Side-chain replacements in a nanobody against an Acinetobacter OmpA-like domain

The target was an OmpA-like domain-containing protein from an unclassified Acinetobacter.

Target sequence: MIPVNFRLNTQFSLNQAEQQIIDAVLKNRIIEFESGSAILAASGVQILDEMAVVLKRVRGKKVKILGHTDSSGDADKNIILSQQRADAVKTYLIHKNIPAESLSTEGLGSNKPVADNTTSEGRKKNRRIEFEVL

Starting nanobody, numbered sequentially along the chain: QVQLQESGGGLVQPGGSLRLSCAASGFILKNYAMRWYRQAPGEEREFVAFIGRKKSLKNYADSVKGRFTISRDNGKNTLYLQMNSLKPEDTAVYFCVASDKDGKNSWGQGTQVTVSS

The predicted pose of the binder on its target:
């Protein structure tokens, strides 16, 4: 009897499979915005069109949209900007017929870096939108 | 030890108002960016409002803009959320959160707000 492993596998499999599908849409691409704003750039719109197709297939799941910045500038303004960017992504997906109640947003500013903020390459990787299946 | 204690929750009719308070102890509130989050039963935490170390830096979730107002009184070491025109979908446990300069968060215990006719 291995109840713990089966319970963990069931919970992780339900979210992990959907998470893998969502991650595959991004393919390490960055959803880009016009400089210093929450206005989606054309490349960001293209990625979100692909994401909307996938999100329609992950029915019954809620998705959190996480906004991030690099560490440049004021930390509090970065939290505001990242929240506004996450909200802009949510608004776009709602216009693509994703149910609003399935989407939530959180702006994390520079609090969760994934790369070195002292390099231009690292800062670009940190200026990102993530999608987390809940 | 840093502690945040929310108060001011309760039962209110749709269209009513509540003012939540978040009292801080063990640290000086003015050095922290502050947020309110809420969590309905069976749901994830949802961002509600943000106020920066400078009081003029404020942001709100679209669902509460124009109805909720975040403020801080650094002299009383207290964060506030004025909630007007309350709707049933505002029903949740409300948490205050303090973020230090390194992004480390300290969470309050939460206060229940119930909007029911």
């Amino acid at each position: 009897m291995i109840p713990v492993n089966f319970r963990l596998n069931t919970q992780f499999s339900l979210n992990q499979a959907e998470q893998q599908i969502i991650d595959a849409v991004l393919k390490n691409r960055i959803i880009e915005f016009e400089s210093g704003s929450a206005i989606l750039a054309a490349s960001g719109v293209q990625i979100l069109d692909e994401m909307a197709v996938v999100l329609k297939r992950v029915r019954g799941k809620k998705v959190k949209i996480l906004g991030h910045t690099d560490s440049s500038g004021d930390a509090d303004k970065n939290i505001i900007l990242s929240q506004q960017r996450a909200d802009a992504v949510k608004t776009y997906l709602i216009h693509k017929n994703i149910p609003a109640e399935s989407l939530s947003t959180e702006g994390l500013g520079s609090n969760k870096p994934v790369a070195d903020n002292t390099t231009s390459e690292g800062r670009k990787k940190n200026r990102r939108i993530e999608f987390e299946v809940l | 030890q840093v502690q945040l204690q929310e108060s001011g929750g309760g039962l209110v009719q749709p269209g009513g108002s509540l003012r939540l308070s978040c009292a801080a102890s063990g640290f000086i509130l003015k050095n922290y960016a502050m947020r309110w989050y809420r969590q309905a039963p069976g749901e994830e935490r949802e961002f509600v409002a943000f106020i920066g170390r400078k009081k003029s830096l404020k942001n709100y979730a679209d669902s509460v803009k124009g109805r909720f107002t975040i403020s801080r009184d650094n002299g009383k070491n207290t964060l506030y959320l004025q909630m007007n025109s309350l709707k049933p979908e505002d029903t949740a446990v409300y948490f205050c959160v303090a973020s230090d300069k390194d992004g480390k968060n300290s969470w309050g215990q939460g206060t229940q707000v119930t909007v029911s006719s």

All structures and binding outcomes here were computed predictions, and none was measured.

1. The first variant, R53->K/L57->K/K58->Y, was predicted to be harmful relative to the starting design, our initial incumbent. In the binder's CDR2, R53 had held target D76 through a salt bridge and a backbone hydrogen bond, L57 had rested against target K77, and K58 had grazed target I80. The variant could not be placed reliably. Lysine at 53 kept the charge but perhaps not the geometry, while lysine at 57 may have repelled target K77.

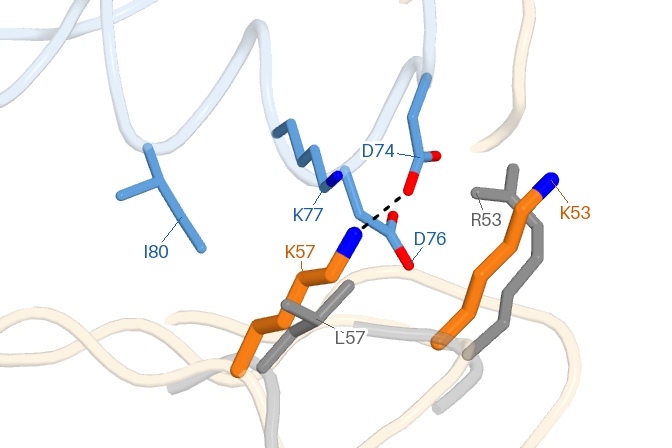
L57->K/R53->K near target D76 and K77, with old side chains in gray, new ones in orange and target residues in blue. In every panel, a dashed line is a polar contact in that particular model; only those that persist from model to model count as bonds in the text.

2. R35->M/F50->W was also predicted to be harmful, leaving no dependable pose. R35, in CDR1, had formed a salt bridge with target E106 and a hydrogen bond to the backbone of target G107, and methionine could supply neither. F50 had lain against target helix residues D76, I79 and I80, where tryptophan may have been too bulky.

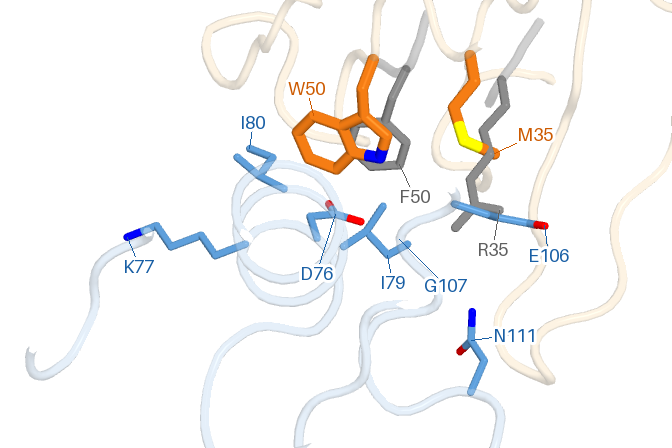
F50->W/R35->M with target D76, I79, I80, E106 and G107.

3. I28->T/N31->D/K104->D came out as harmless in the prediction, about level with the incumbent, and was not kept. Binder positions 28 and 31 had no lasting contact before or after. In CDR3, D104 gained a salt bridge to target K112, and binder Y37, G42 and E43 picked up contacts with target T105, K62 and E101, respectively. These extra contacts brought no clear advantage.

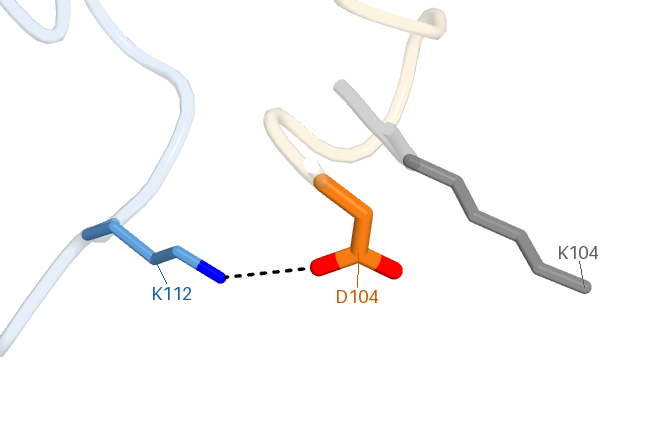
K104->D beside target K112.

4. The prediction for R35->T/F50->Y/L57->Q was harmful, and no trustworthy pose emerged. Threonine could not reproduce the salt bridge from R35 to target E106. The other replacements added polar groups where F50 and L57 had packed against the target helix, possibly spoiling a nonpolar fit.

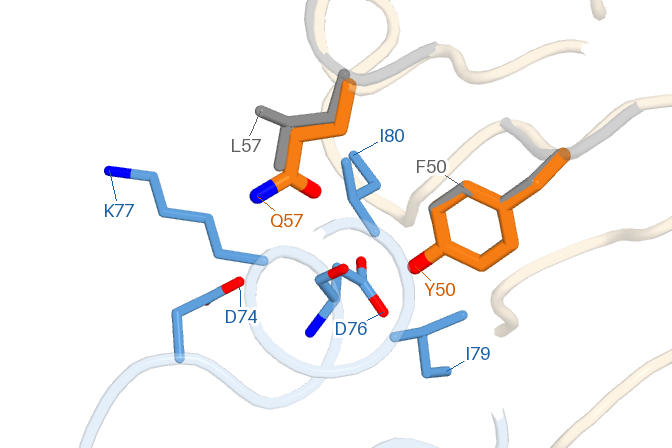
F50->Y/L57->Q laid onto the incumbent's pose, near target D76, K77, I79 and I80.

5. G52->N/R53->Y was predicted to be harmful. G52 had just brushed target D76, the partner of binder R53. With no reliable pose, the reason was an inference: tyrosine removed the charge facing that aspartate, and asparagine added a side chain where there may have been little room.

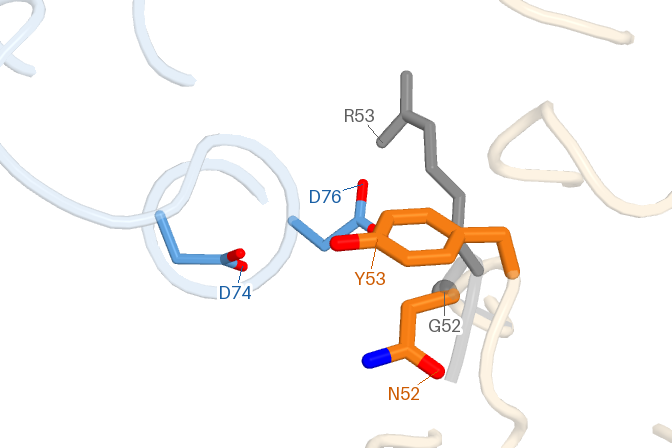
R53->Y/G52->N laid onto the incumbent's pose, near target D74 and D76.

6. Next came R35->H/G52->N/R53->W, predicted to be harmful and lacking a credible pose. Both arginines that had paired with target acids, R35 with E106 and R53 with D76, gave way to rings with little or no charge. Crowding at binder position 52 may have added to the cost.

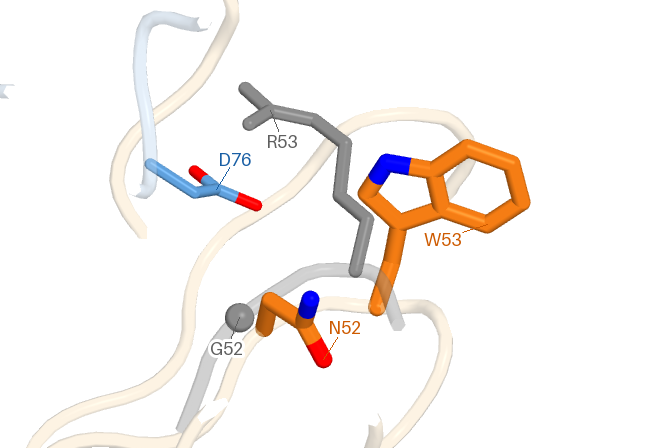
R53->W/G52->N overlaid on the incumbent's pose, beside target D76.

7. For G52->Y/L57->H, the predicted effect was harmful. The variant had no convincing pose even though R53 remained. Tyrosine may not have fitted where glycine had skimmed target D76, and histidine may have matched the hydrocarbon stem of target K77 less well than leucine.

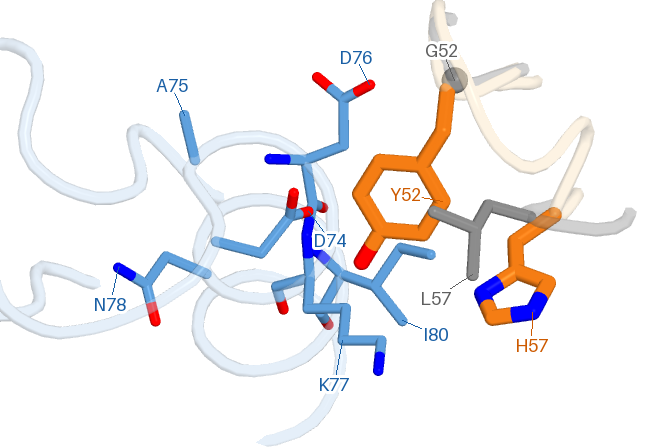
G52->Y/L57->H overlaid on the incumbent's pose, near target D74, A75, D76 and K77.

8. A33->N/N59->D was predicted to be harmful, with the binder's placement uncertain. A33 had lightly touched target D76, so asparagine may have been too large there. N59 had packed against target I80, and aspartate, though similar in shape, would have put a charge beside that hydrophobic side chain.

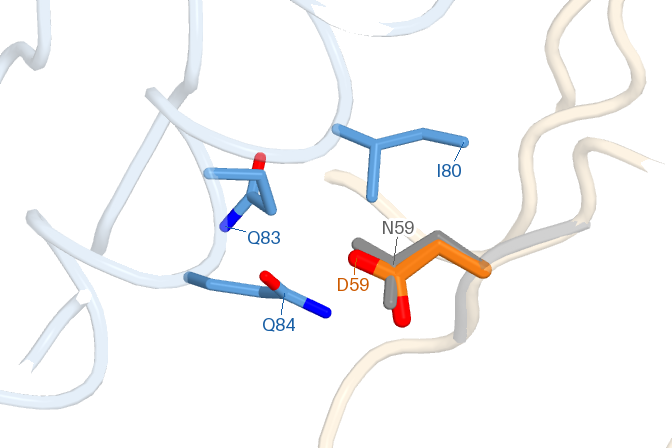
N59->D laid onto the incumbent's pose, near target I80, Q83 and Q84.

9. Modelling marked R35->Y/N59->S/G103->D as harmful and gave no dependable pose. Tyrosine lacked the charge that R35 had offered target E106, serine had less reach toward target I80, and aspartate replaced a glycine that had grazed target N111. Their separate effects could not be told apart.

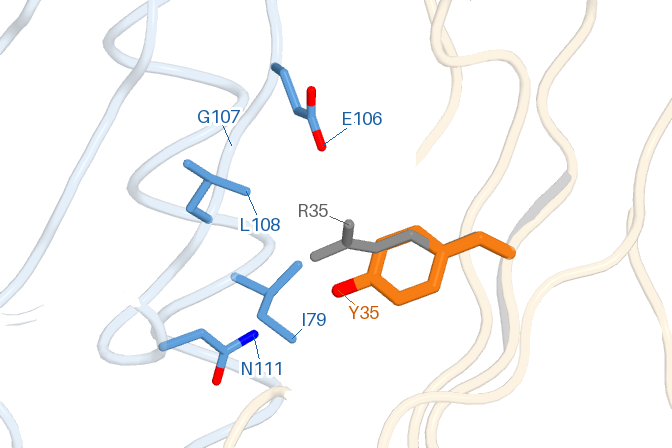
R35->Y laid onto the incumbent's pose, near target I79, E106 and G107.

10. A33->S/K55->P was predicted to be helpful and became the incumbent. Alanine had brushed target D76, and serine brushed both that residue and target I79. Binder position 55 made no steady contact in either form, and R35 actually lost its salt bridge to target E106. The contacts therefore did not explain the gain, although proline may have stiffened CDR2 in a useful shape.

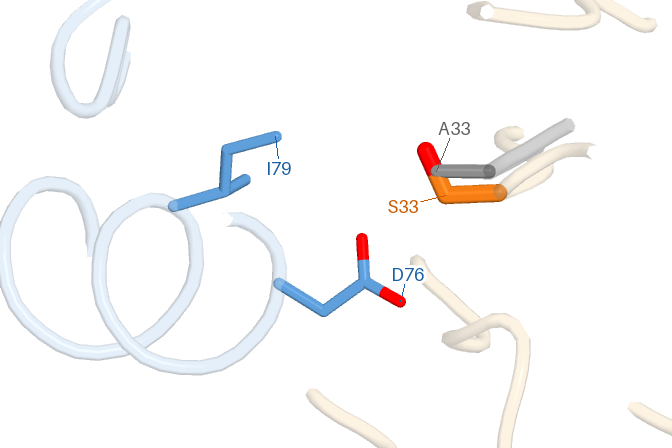
A33->S beside target D76 and I79.

11. I28->T/R35->L/N105->R was predicted to be very helpful, and all three replacements passed into the new incumbent. R35 had by now only grazed target I79 and G107, and L35 made no lasting contact. Binder position 28 stayed out of the interface. In CDR3, where N105 had had no steady partner, R105 formed a salt bridge with target E106 and a hydrogen bond to the backbone of target G107. These were the interactions R35 had originally made, suggesting that this target strand was better served by an arginine reaching from CDR3, though no variant isolated that replacement.

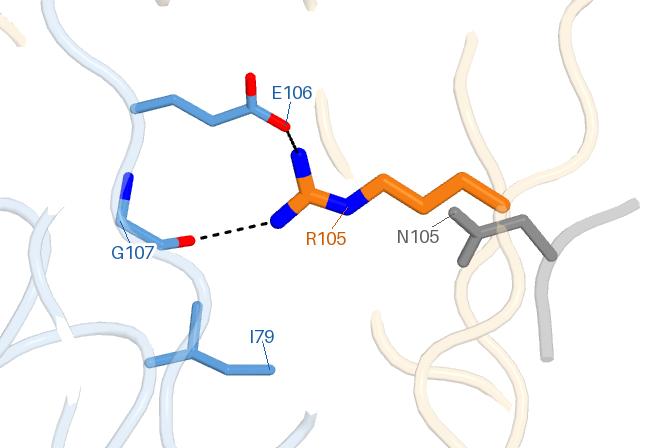
N105->R with target I79, E106 and G107.

12. N31->D/S99->L/K104->N was helpful in the prediction and was carried forward as the incumbent. S99 had made no steady contact, whereas L99 packed against target I79, plausibly extending the hydrophobic cover provided by binder F50. Binder positions 31 and 104 remained without stable partners. Elsewhere, binder E44 gained packing against target K62 and S104, and binder N59 against target Q84, so the benefit may have had several sources.

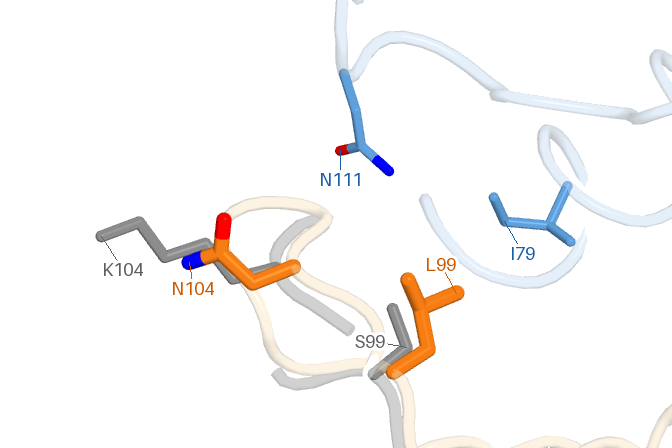
S99->L/K104->N with target I79 and N111.

13. N59->R/R105->A was predicted to be very harmful, leaving no reliable pose. Alanine removed the side chain that had engaged target E106 and G107. N59 had packed against target I80 and Q84 and hydrogen-bonded to the latter, in a space that may not have accommodated a long, charged arginine.

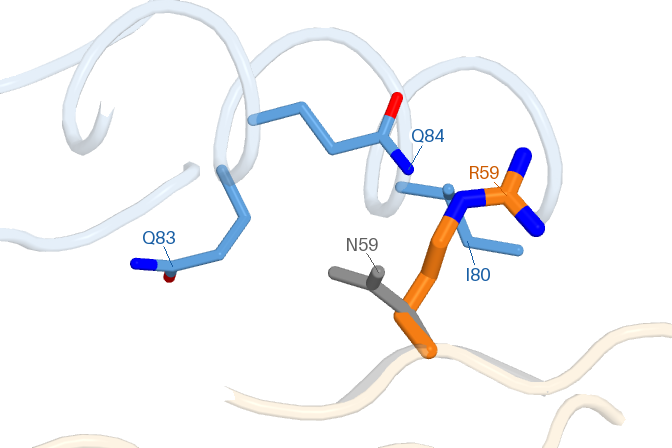
N59->R overlaid on the incumbent's pose, near target I80, Q83 and Q84.

14. With S33->W/G103->V/R105->L, the predicted effect was strongly harmful, and the binder could not be placed with confidence. In the incumbent, S33 had hydrogen-bonded to target D76, a close approach probably unsuited to tryptophan. Valine added bulk where G103 had skimmed target N111, and leucine could make neither of R105's polar bonds to the target strand.

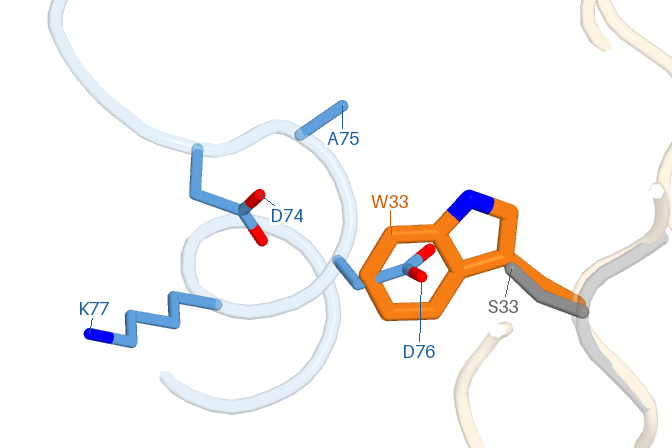
S33->W overlaid on the incumbent's pose, near target D74, A75, D76 and K77.

15. L35->R/L99->S/R105->Q was predicted to be very harmful. The restored R35 again bonded to target E106 and G107, while Q105 only grazed target E106. S99 gave up the packing on target I79, binder S33 lost its hydrogen bond to target D76, and binder N59 its packing on target Q84. An arginine at 35 apparently could not make up for these combined losses.

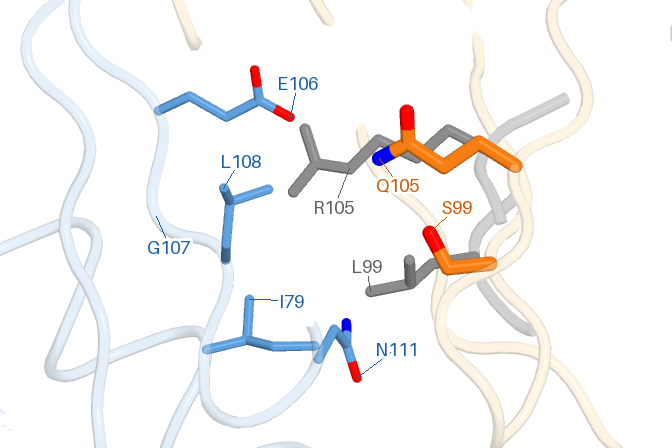
R105->Q/L99->S with target I79, E106 and G107.

16. Modelling found L57->I/L99->M/D102->K strongly harmful. I57 kept the packing on target K77 and added target D76, and M99 still lay against target I79. K102 grazed target N111, as aspartate had, and also target K112, while binder E44 lost contact with target L134. These modest shifts did not readily explain so large a drop, though altered packing or repulsion between the lysines may have contributed.

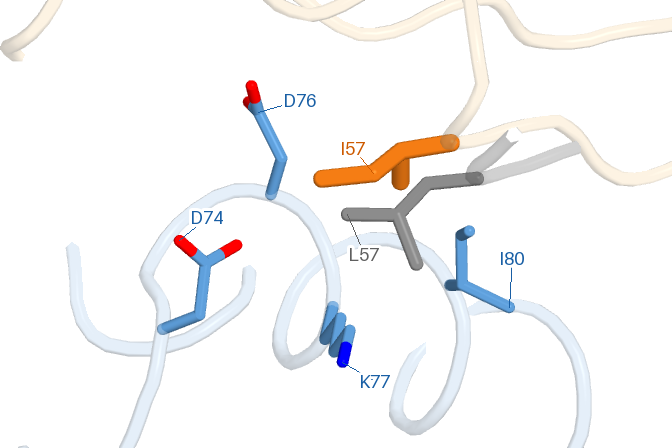
L57->I with target D74, D76, K77 and I80.

17. L57->V/N59->M/R105->T was predicted to be very harmful, with no credible pose. Valine shortened the side chain resting on target K77, and methionine removed the amide that had faced target Q84. Threonine lacked the charge, and probably the reach, to engage target E106 and G107 as arginine had.

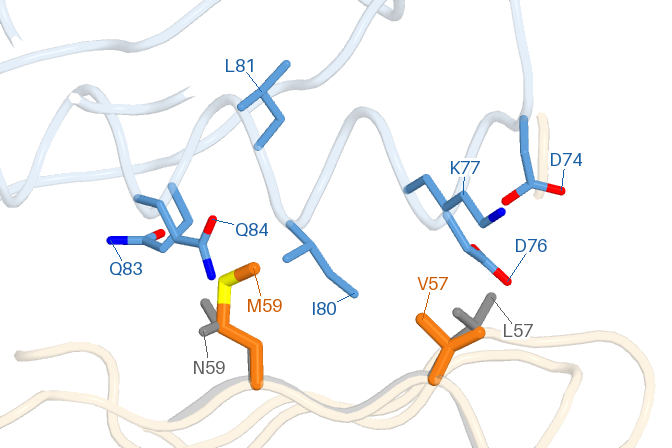
N59->M/L57->V laid onto the incumbent's pose, near target K77, I80 and Q84.

The best design was variant 12, which carried I28->T/N31->D/A33->S/R35->L/K55->P/S99->L/K104->N/N105->R. It had a confidently modelled interface and was predicted to be far better than the start.

Final sequence: QVQLQESGGGLVQPGGSLRLSCAASGFTLKDYSMLWYRQAPGEEREFVAFIGRKPSLKNYADSVKGRFTISRDNGKNTLYLQMNSLKPEDTAVYFCVALDKDGNRSWGQGTQVTVSS

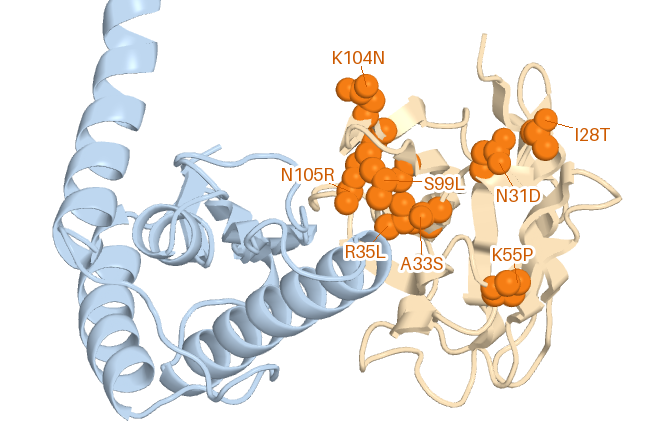
The whole final complex, with the target in pale blue, the binder in pale orange and side chains that differ from the start as orange spheres.

The predictions favored a binder that met two target acids with arginines: R53 at target D76 on the helix, and R105 at target E106 and the neighboring G107 backbone on the strand. They also favored hydrophobic cover along the helix, with binder F50 on target D76, I79 and I80, L57 on target K77, and L99 on target I79. Small, neutral polar side chains added hydrogen bonds, from S33 to target D76 and from N59 to target Q84. In the binder's framework, F47 rested on target Q83, E44 packed against target K62, S104 and L134, and the G42 backbone bonded to target K62.

The predictions disfavored variants that replaced R53 or R105, put bulk at binder positions 33 or 52, or exchanged F50, L57, N59 or L99, sometimes even for close relatives. Removing R35 was favored only when an arginine arrived at 105. Since every variant combined replacements, these preferences were inferred from groups of changes, but together they pointed to a positive partner for each of the two acids and a close, uncrowded fit against the helix.